# Binder design review: gluconate 2-dehydrogenase subunit 3 family protein

The target was a gluconate 2-dehydrogenase subunit 3 family protein from Pseudomonadota.

Target sequence: MISPVAPHWALNAHAGALTHLQLQQLDRLMDGLLPGDKARRIPSASEAGAAQFVSRLLAQSKPVYSEIPEWAALYPIALAGFDQVATTRFGTALIDLAPQHVNVMLQELRAGQLKGMPVSIDQTALFKILLRHCYQGCFGDPRWGGNRHAMMWHAIGYPLLPADR

Starting minibinder sequence: MAEEIIELAIEILGISEEQLGKLYDKFKEKVSLFIDISNQSEEDLDEILAILIGELFNRKEAGLPVPEEILKEFMDR

Predicted complex (target, then binder):
């Protein structure tokens, strides 16, 4: 019996490609995209495990997407760039950056106007990549490595499989 | 992309375009809280909705109840 509720690569996923520091950096950025709201019981992207989803995706030995080698090279460079901008502009490491300053960087990135990033980075393309992977990690099948315990599905009242209840 | 996936979803899920529209609107209602607090656009909402619809397709492929039962259950929450 096949299991169509998870992508093929998720069934063979192993340790992720990102370091612990890079996971923390990506968590901070992903929370700028989906910050959640504890008062309304809305999880954040980091609570859902979106960065861990990305780390597992980038580590695939049989790439599901032809872009995976490109993304695997891009993410470390981008994270270092965001950390450098956080340090030079706001005086703090990315992992300690206040949410409002994370949001400023992300909005400027979306506009292609984030000064201090490596010149090789296509900023608008990077923003779209980050957002795409954040949403896949938050709202996809938990077997893909994100949406921990189906928490995003619970938060929106998404109909669950019997095993998920 | 969205129109082609919508047509395929209608055919595979065995629902009418009207039923898919109601399901899409219900997902949009539930997900809009995330968008309102995140400074994201309605275009971003469509991507989340496409992921959620795709998981219903995965449920149908697994032989699980989807069309009318899912619509009714989701609409009543």
């Amino acid at each position: 019996m096949i299991s169509p509720v998870a992508p093929h690569w998720a069934l063979n996923a192993h340790a992720g490609a990102l370091t612990h520091l890079q996971l923390q950096q990506l968590d901070r950025l992903m929370d700028g995209l989906l910050p959640g709201d504890k008062a309304r019981r809305i999880p954040s992207a980091s609570e859902a495990g979106a960065a861990q989803f990305v780390s597992r995706l980038l580590a695939q030995s049989k790439p599901v997407y032809s872009e995976i080698p490109e993304w695997a090279a891009l993410y470390p460079i981008a994270l270092a760039g965001f950390d450098q901008v956080a340090t030079t502009r706001f005086g703090t490491a990315l992992i300690d950056l206040a949410p409002q300053h994370v949001n400023v960087m992300l909005q400027e990135l979306r506009a292609g106007q984030l000064k201090g990033m490596p010149v090789s980075i296509d900023q608008t393309a990077l923003f779209k990549i980050l957002l795409r992977h954040c949403y896949q990690g938050c709202f996809g099948d938990p077997r893909w490595g994100g949406n921990r315990h189906a928490m995003m599905w619970h938060a929106i009242g998404y109909p669950l499989l019997p095993a998920d209840r | 992309m969205a129109e082609e996936i919508i047509e395929l979803a209608i055919e595979i899920l065995g629902i009418s375009e009207e039923q898919l529209g109601k399901l899409y609107d219900k997902f949009k209602e539930k997900v809009s809280l995330f968008i309102d607090i995140s400074n994201q656009s309605e275009e971003d909402l469509d991507e989340i909705l496409a992921i959620l619809i795709g998981e219903l397709f995965n449920r149908k492929e697994a032989g699980l109840p989807v069309p009318e039962e899912i619509l009714k259950e989701f609409m009543d929450r």

All structures here were modeled, and the effects on binding are estimates that no experiment has tested.

## Helices 1 and 2 and the target's Ile156 and Ile42

The first candidate, Ile6→Lys in binder helix 1, was predicted to bind more tightly than the starting design. Neither side chain made lasting contact with the target, so the contacts did not explain the gain. This candidate became the parent sequence.

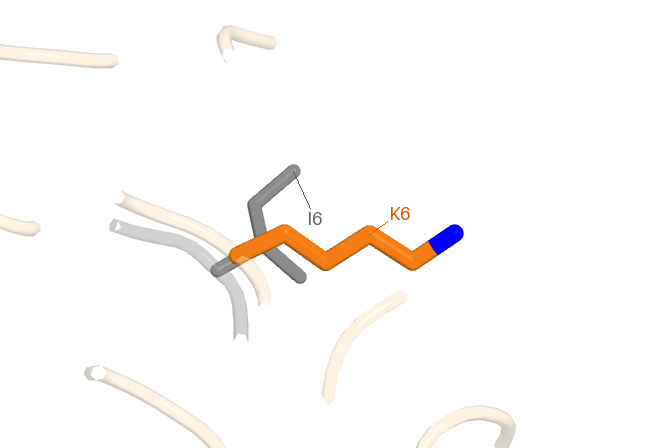
Ile6→Lys, with the old side chain gray and the new one orange; target residues, otherwise blue, are too distant to appear. Dashes in these pictures mark polar contacts in a single prediction; the description keeps to bonds found in a majority of the models.

Lys30→Trp, in helix 2, was expected to hurt binding severely and was dropped. The lysine had rested against target Ile156, whereas the tryptophan variant could not be placed reliably on the target. A bulky ring may fit poorly where a flexible, charged chain had been.

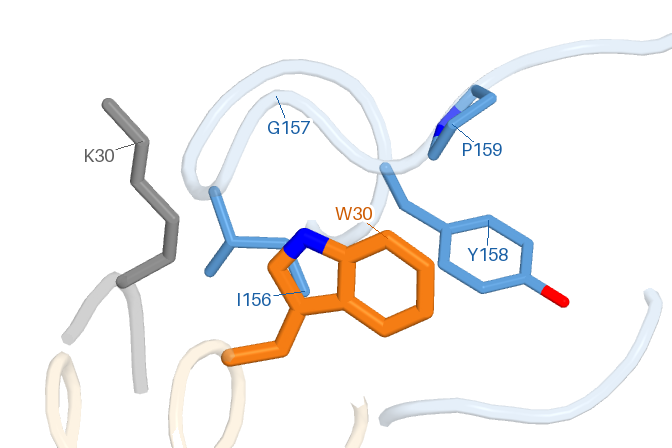
Lys30→Trp beside target Ile156, Gly157, Tyr158 and Pro159.

A candidate combining Leu33→Trp in helix 2 with Arg59→Val in helix 3 was predicted to bind more weakly. In the parent sequence, Leu33 touched target Ile42, while Arg59 hydrogen-bonded to the backbone of target Pro159 and lay against Leu161. Valine's side chain cannot form that bond, but with no dependable model of the complex, neither mutation could be singled out. Both were discarded.

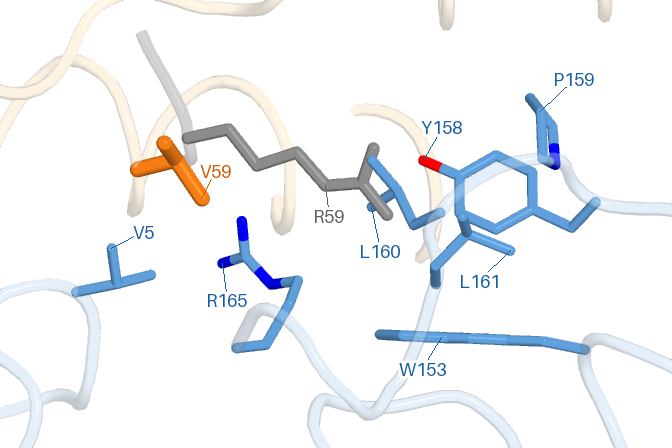
Arg59→Val near target Trp153, Pro159, Leu160 and Leu161.

## Helix 3 and the loop before it

Glu55→Trp was expected to hurt and was not kept. The glutamate had touched target Gly140 and hydrogen-bonded to the backbone of Asp141, placing like charges close together. Tryptophan removed that repulsion, still hydrogen-bonded to Asp141 and reached target Trp153, Tyr158 and Asp164. The broader contact brought no benefit, possibly because the ring crowded the site.

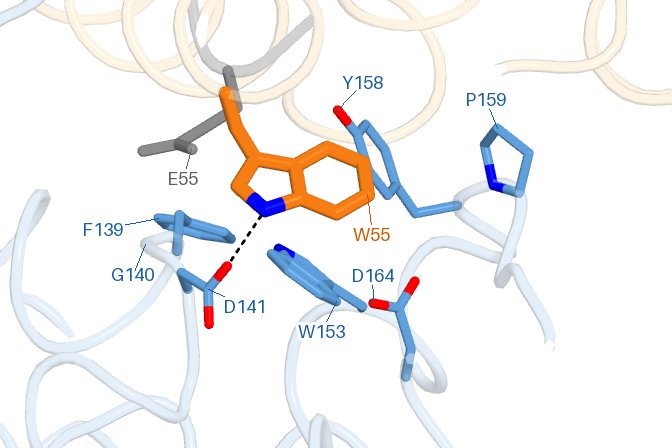
Glu55→Trp among target Asp141, Trp153, Tyr158 and Asp164.

With Phe57→Ile, the design was predicted to bind more tightly, and the mutation joined the parent sequence. Neither residue engaged the target consistently, and binder Phe74 lost its contact with target Gly157, leaving the improvement unexplained.

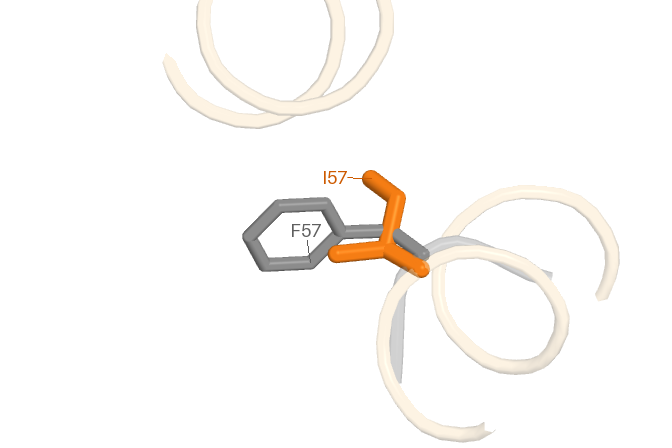
Phe57→Ile, with no target residue near enough to show.

Together, Gln40→Val in the loop and Glu61→Arg in helix 3 were expected to hurt. Gln40 had hydrogen-bonded to target Arg110 and leaned on Leu131; valine only grazed them. Position 61 had no persistent partner in either form. The binder also shifted, and its Asp44 lost a salt bridge to target Arg110. Losing these polar anchors may have mattered, although the mutations were not separated. The parent sequence stood.

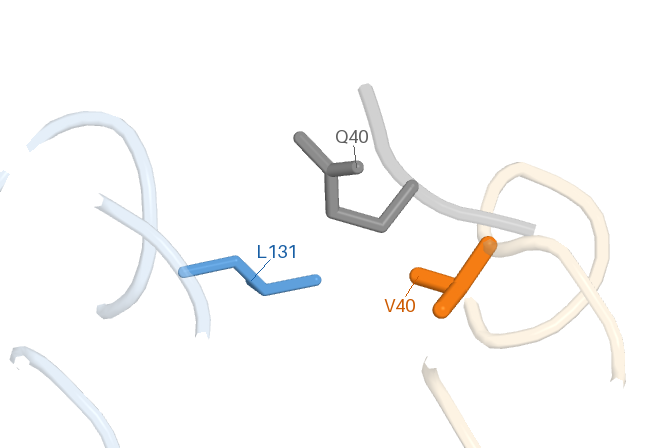
Gln40→Val near target Leu131, with the old binder superimposed on the new pose.

## Around the target's Phe139, Trp153 and Ile156

Phe34→Leu, in helix 2, left predicted binding essentially unchanged and was not adopted on its own. Leucine kept the contacts with target Ile42 and Phe139 but gave up Met152 and Ile156, suggesting that the aromatic ring was dispensable.

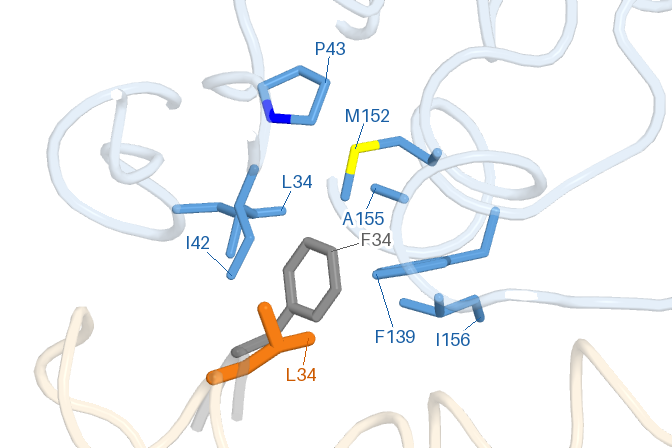
Phe34→Leu facing target Ile42, Phe139, Met152 and Ile156.

The next candidate paired Phe34→Leu with Glu55→Ala and was predicted to bind much more tightly. Leu34 lay against target Ile42, Phe139 and Ile156. Ala55 touched only target Trp153 and no longer held a negative charge beside Asp141. Nearby, binder Asn58 gained a hydrogen bond to target Arg143 and contact with Trp144.

Since Phe34→Leu alone had been neutral, the gain pointed to Glu55→Ala, at least alongside Leu34. Tryptophan had also removed the charge, so alanine's small size probably mattered too. Both mutations were carried forward.

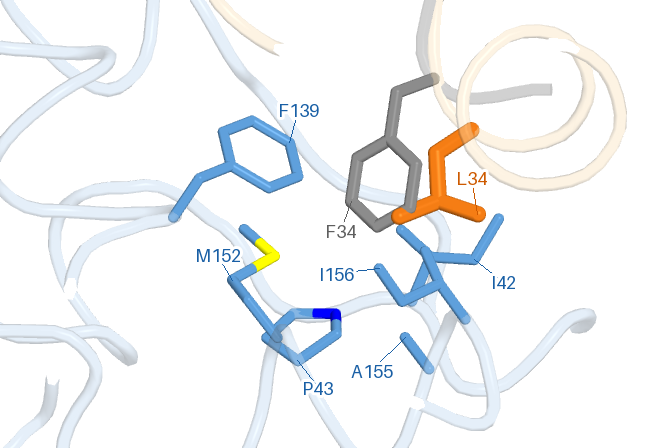
Phe34→Leu in the paired candidate, with target Ile42, Phe139 and Ile156.

Much weaker binding was predicted for Ile51→Gln in helix 3 with Val66→Leu in the following loop. Ile51 had spanned target Tyr135, Gln136 and Phe139, but glutamine retained only Gln136. Position 66 traded contact with target Leu160 for a glancing touch on Leu161, and binder Asn58 lost its bond to target Arg143. A polar amide plausibly suited the aromatic patch poorly, though either mutation could have contributed. Neither was retained.

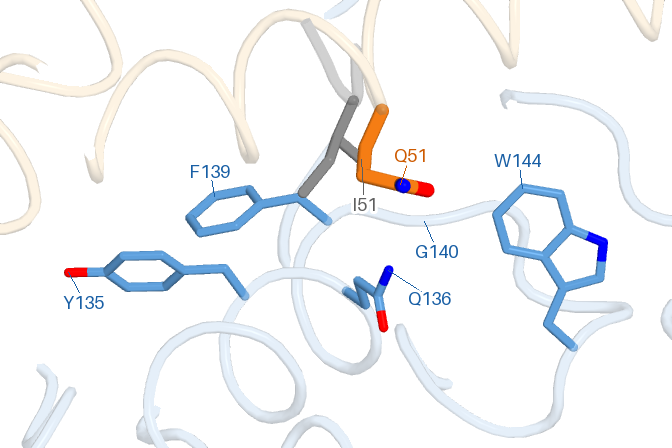
Ile51→Gln beside target Tyr135, Gln136 and Phe139.

Lys30→Met was expected to hurt considerably and was set aside. Methionine contacted target Gly157 and Tyr158 in place of Ile156. Binder Ile37 gained contacts, but Asp44, Leu52 and Leu56 parted from target Tyr135, Phe139 and Tyr158, respectively. Taken with the tryptophan result, this suggested that position 30 favored a charged or polar tip over a hydrophobic one.

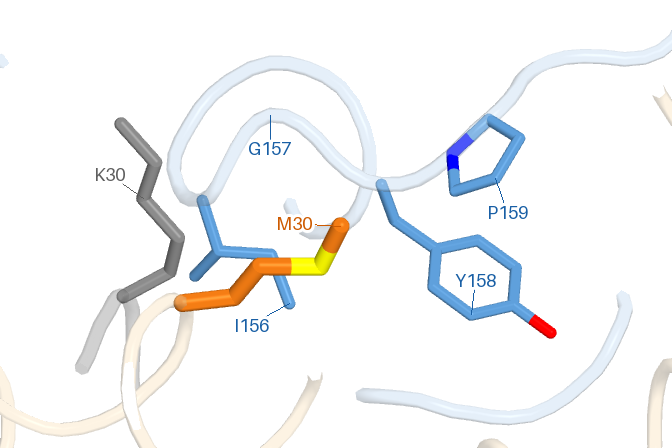
Lys30→Met alongside target Ile156, Gly157 and Tyr158.

## The target's N-terminal segment and Arg132

A candidate carrying Lys30→Arg in helix 2 plus Glu47→Phe and Ala50→Glu in helix 3 was predicted to bind more tightly and became the parent sequence. Arg30 preserved the positive charge and the contact with target Ile156, adding a hydrogen bond to its backbone. Where Glu47 had touched only target Arg132, phenylalanine also reached Ile2, Pro4, Tyr135 and Gln136. Glu50 met target Pro4, whereas alanine had lacked a regular partner, and binder Glu43 gained a salt bridge to target Arg132. The ring's wider coverage and the new polar bonds were all plausible contributors, but no mutation was tested alone.

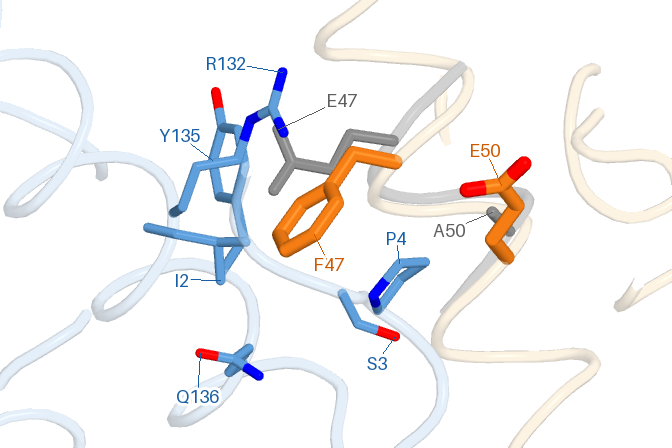
Glu47→Phe and Ala50→Glu with target Ile2, Pro4, Arg132, Tyr135 and Gln136.

Glu61→Lys was expected neither to help nor to hurt appreciably, so glutamate stayed. By this stage Glu61 hydrogen-bonded to target His8. Lysine lost that bond, and the one between binder Asn58 and target Arg143 also disappeared, suggesting that neither was essential.

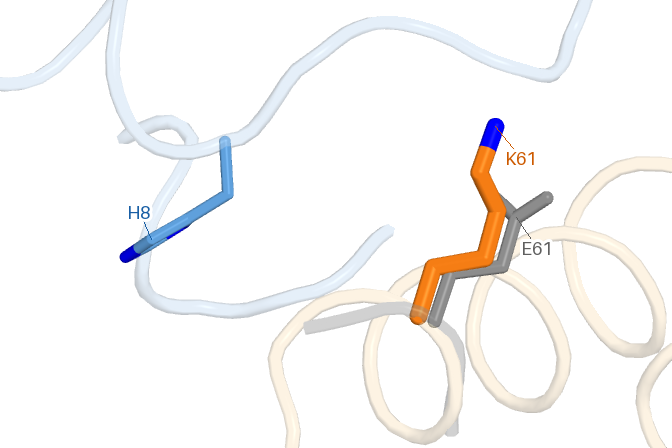
Glu61→Lys next to target His8.

## Helix 3 against the target's aromatic residues

Leu56→Arg gave a candidate predicted to bind far more weakly, and leucine was retained. It had nestled against target Tyr158 and Leu160. Arginine touched target Trp153 and Tyr158, hydrogen-bonded to the Pro159 backbone and formed a salt bridge with Asp164. Elsewhere, however, binder Arg30 and Glu43 lost their bonds to target Ile156 and Arg132. Those losses, and the cost of moving a charge out of water into a hydrophobic site, may have outweighed the new bonds.

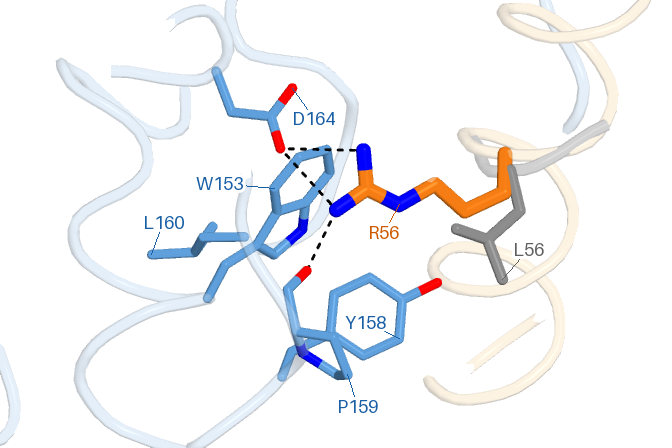
Leu56→Arg among target Trp153, Tyr158, Pro159, Leu160 and Asp164.

The combination of Leu34→Tyr, Glu50→Ala and Asn58→Tyr was expected to hurt and was rejected. Tyr34 kept target Ile42 and Ile156 but lost Ala155, while Ala50 still touched target Pro4. Tyr58 gave up the hydrogen bond to target Arg143 and spread across Leu11, Asp141, Arg143 and Trp144. The contacts did not reveal which mutation was responsible.

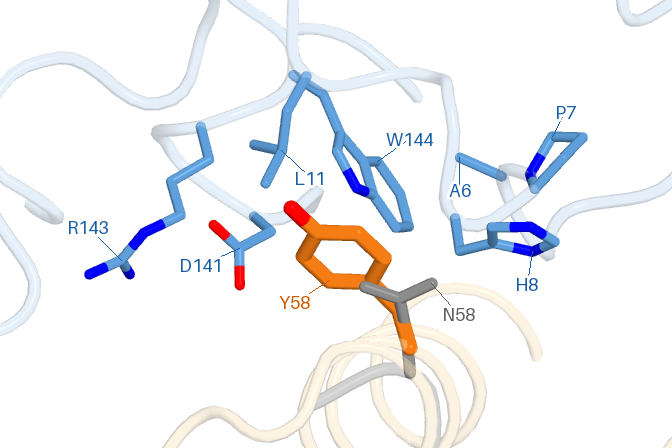
Asn58→Tyr near target Leu11, Asp141, Arg143 and Trp144.

Ile51→Val made little difference to predicted binding, and the parent sequence was unchanged. Valine no longer reached target Pro4 or Tyr135 but still met Gln136 and Phe139. Glutamine had lost Phe139, so hydrophobic contact with that ring may be the more important role of position 51.

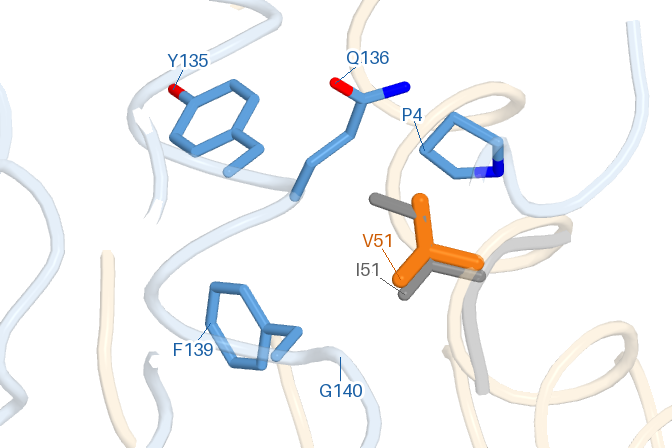
Ile51→Val with target Pro4, Tyr135, Gln136 and Phe139.

## The whole interface

The best design carried Ile6→Lys, Lys30→Arg, Phe34→Leu, Glu47→Phe, Ala50→Glu, Glu55→Ala and Phe57→Ile. It was predicted to bind much more tightly than the starting design, and its interface was modeled with confidence.

Final sequence: MAEEIKELAIEILGISEEQLGKLYDKFKERVSLLIDISNQSEEDLDFILEILIGALINRKEAGLPVPEEILKEFMDR

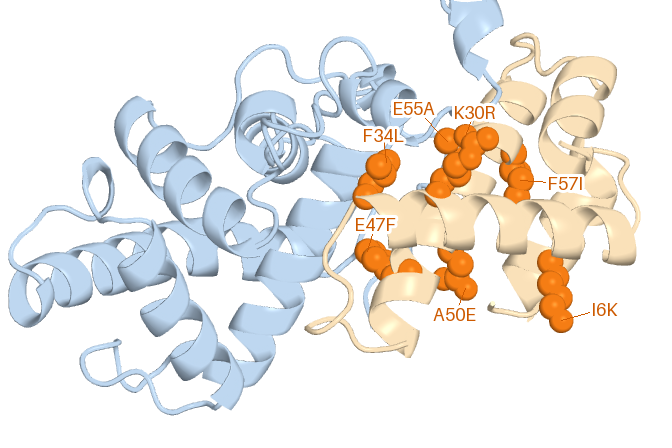
The final complex, with the target pale blue, the binder pale orange and the mutated side chains as orange spheres.

The predictions favored a hydrophobic face on binder helix 3, with Ile48, Ile51, Leu52 and Leu56 covering target Tyr135, Phe139, Ile156 and Tyr158. Valine was tolerated at binder position 51, and either leucine or phenylalanine served at 34. Position 55 did best with a small, uncharged side chain against target Trp153, and position 30 with a long, positive one beside target Ile156.

Binder Phe47 and Glu50, facing the target's N-terminal segment, were favored as a group with Arg30. Salt bridges from binder Glu43 and Asp44 to target Arg132, and from binder Arg59 to target Asp141, flanked the modeled core. Binder Lys6 and Ile57 were preferred despite having no direct partner.

The predictions argued against glutamate or tryptophan at binder position 55, hydrophobic replacements at 30 and arginine at 56. More tentatively, because they came with other mutations, they also disfavored glutamine at 51 and valine at 40 or 59.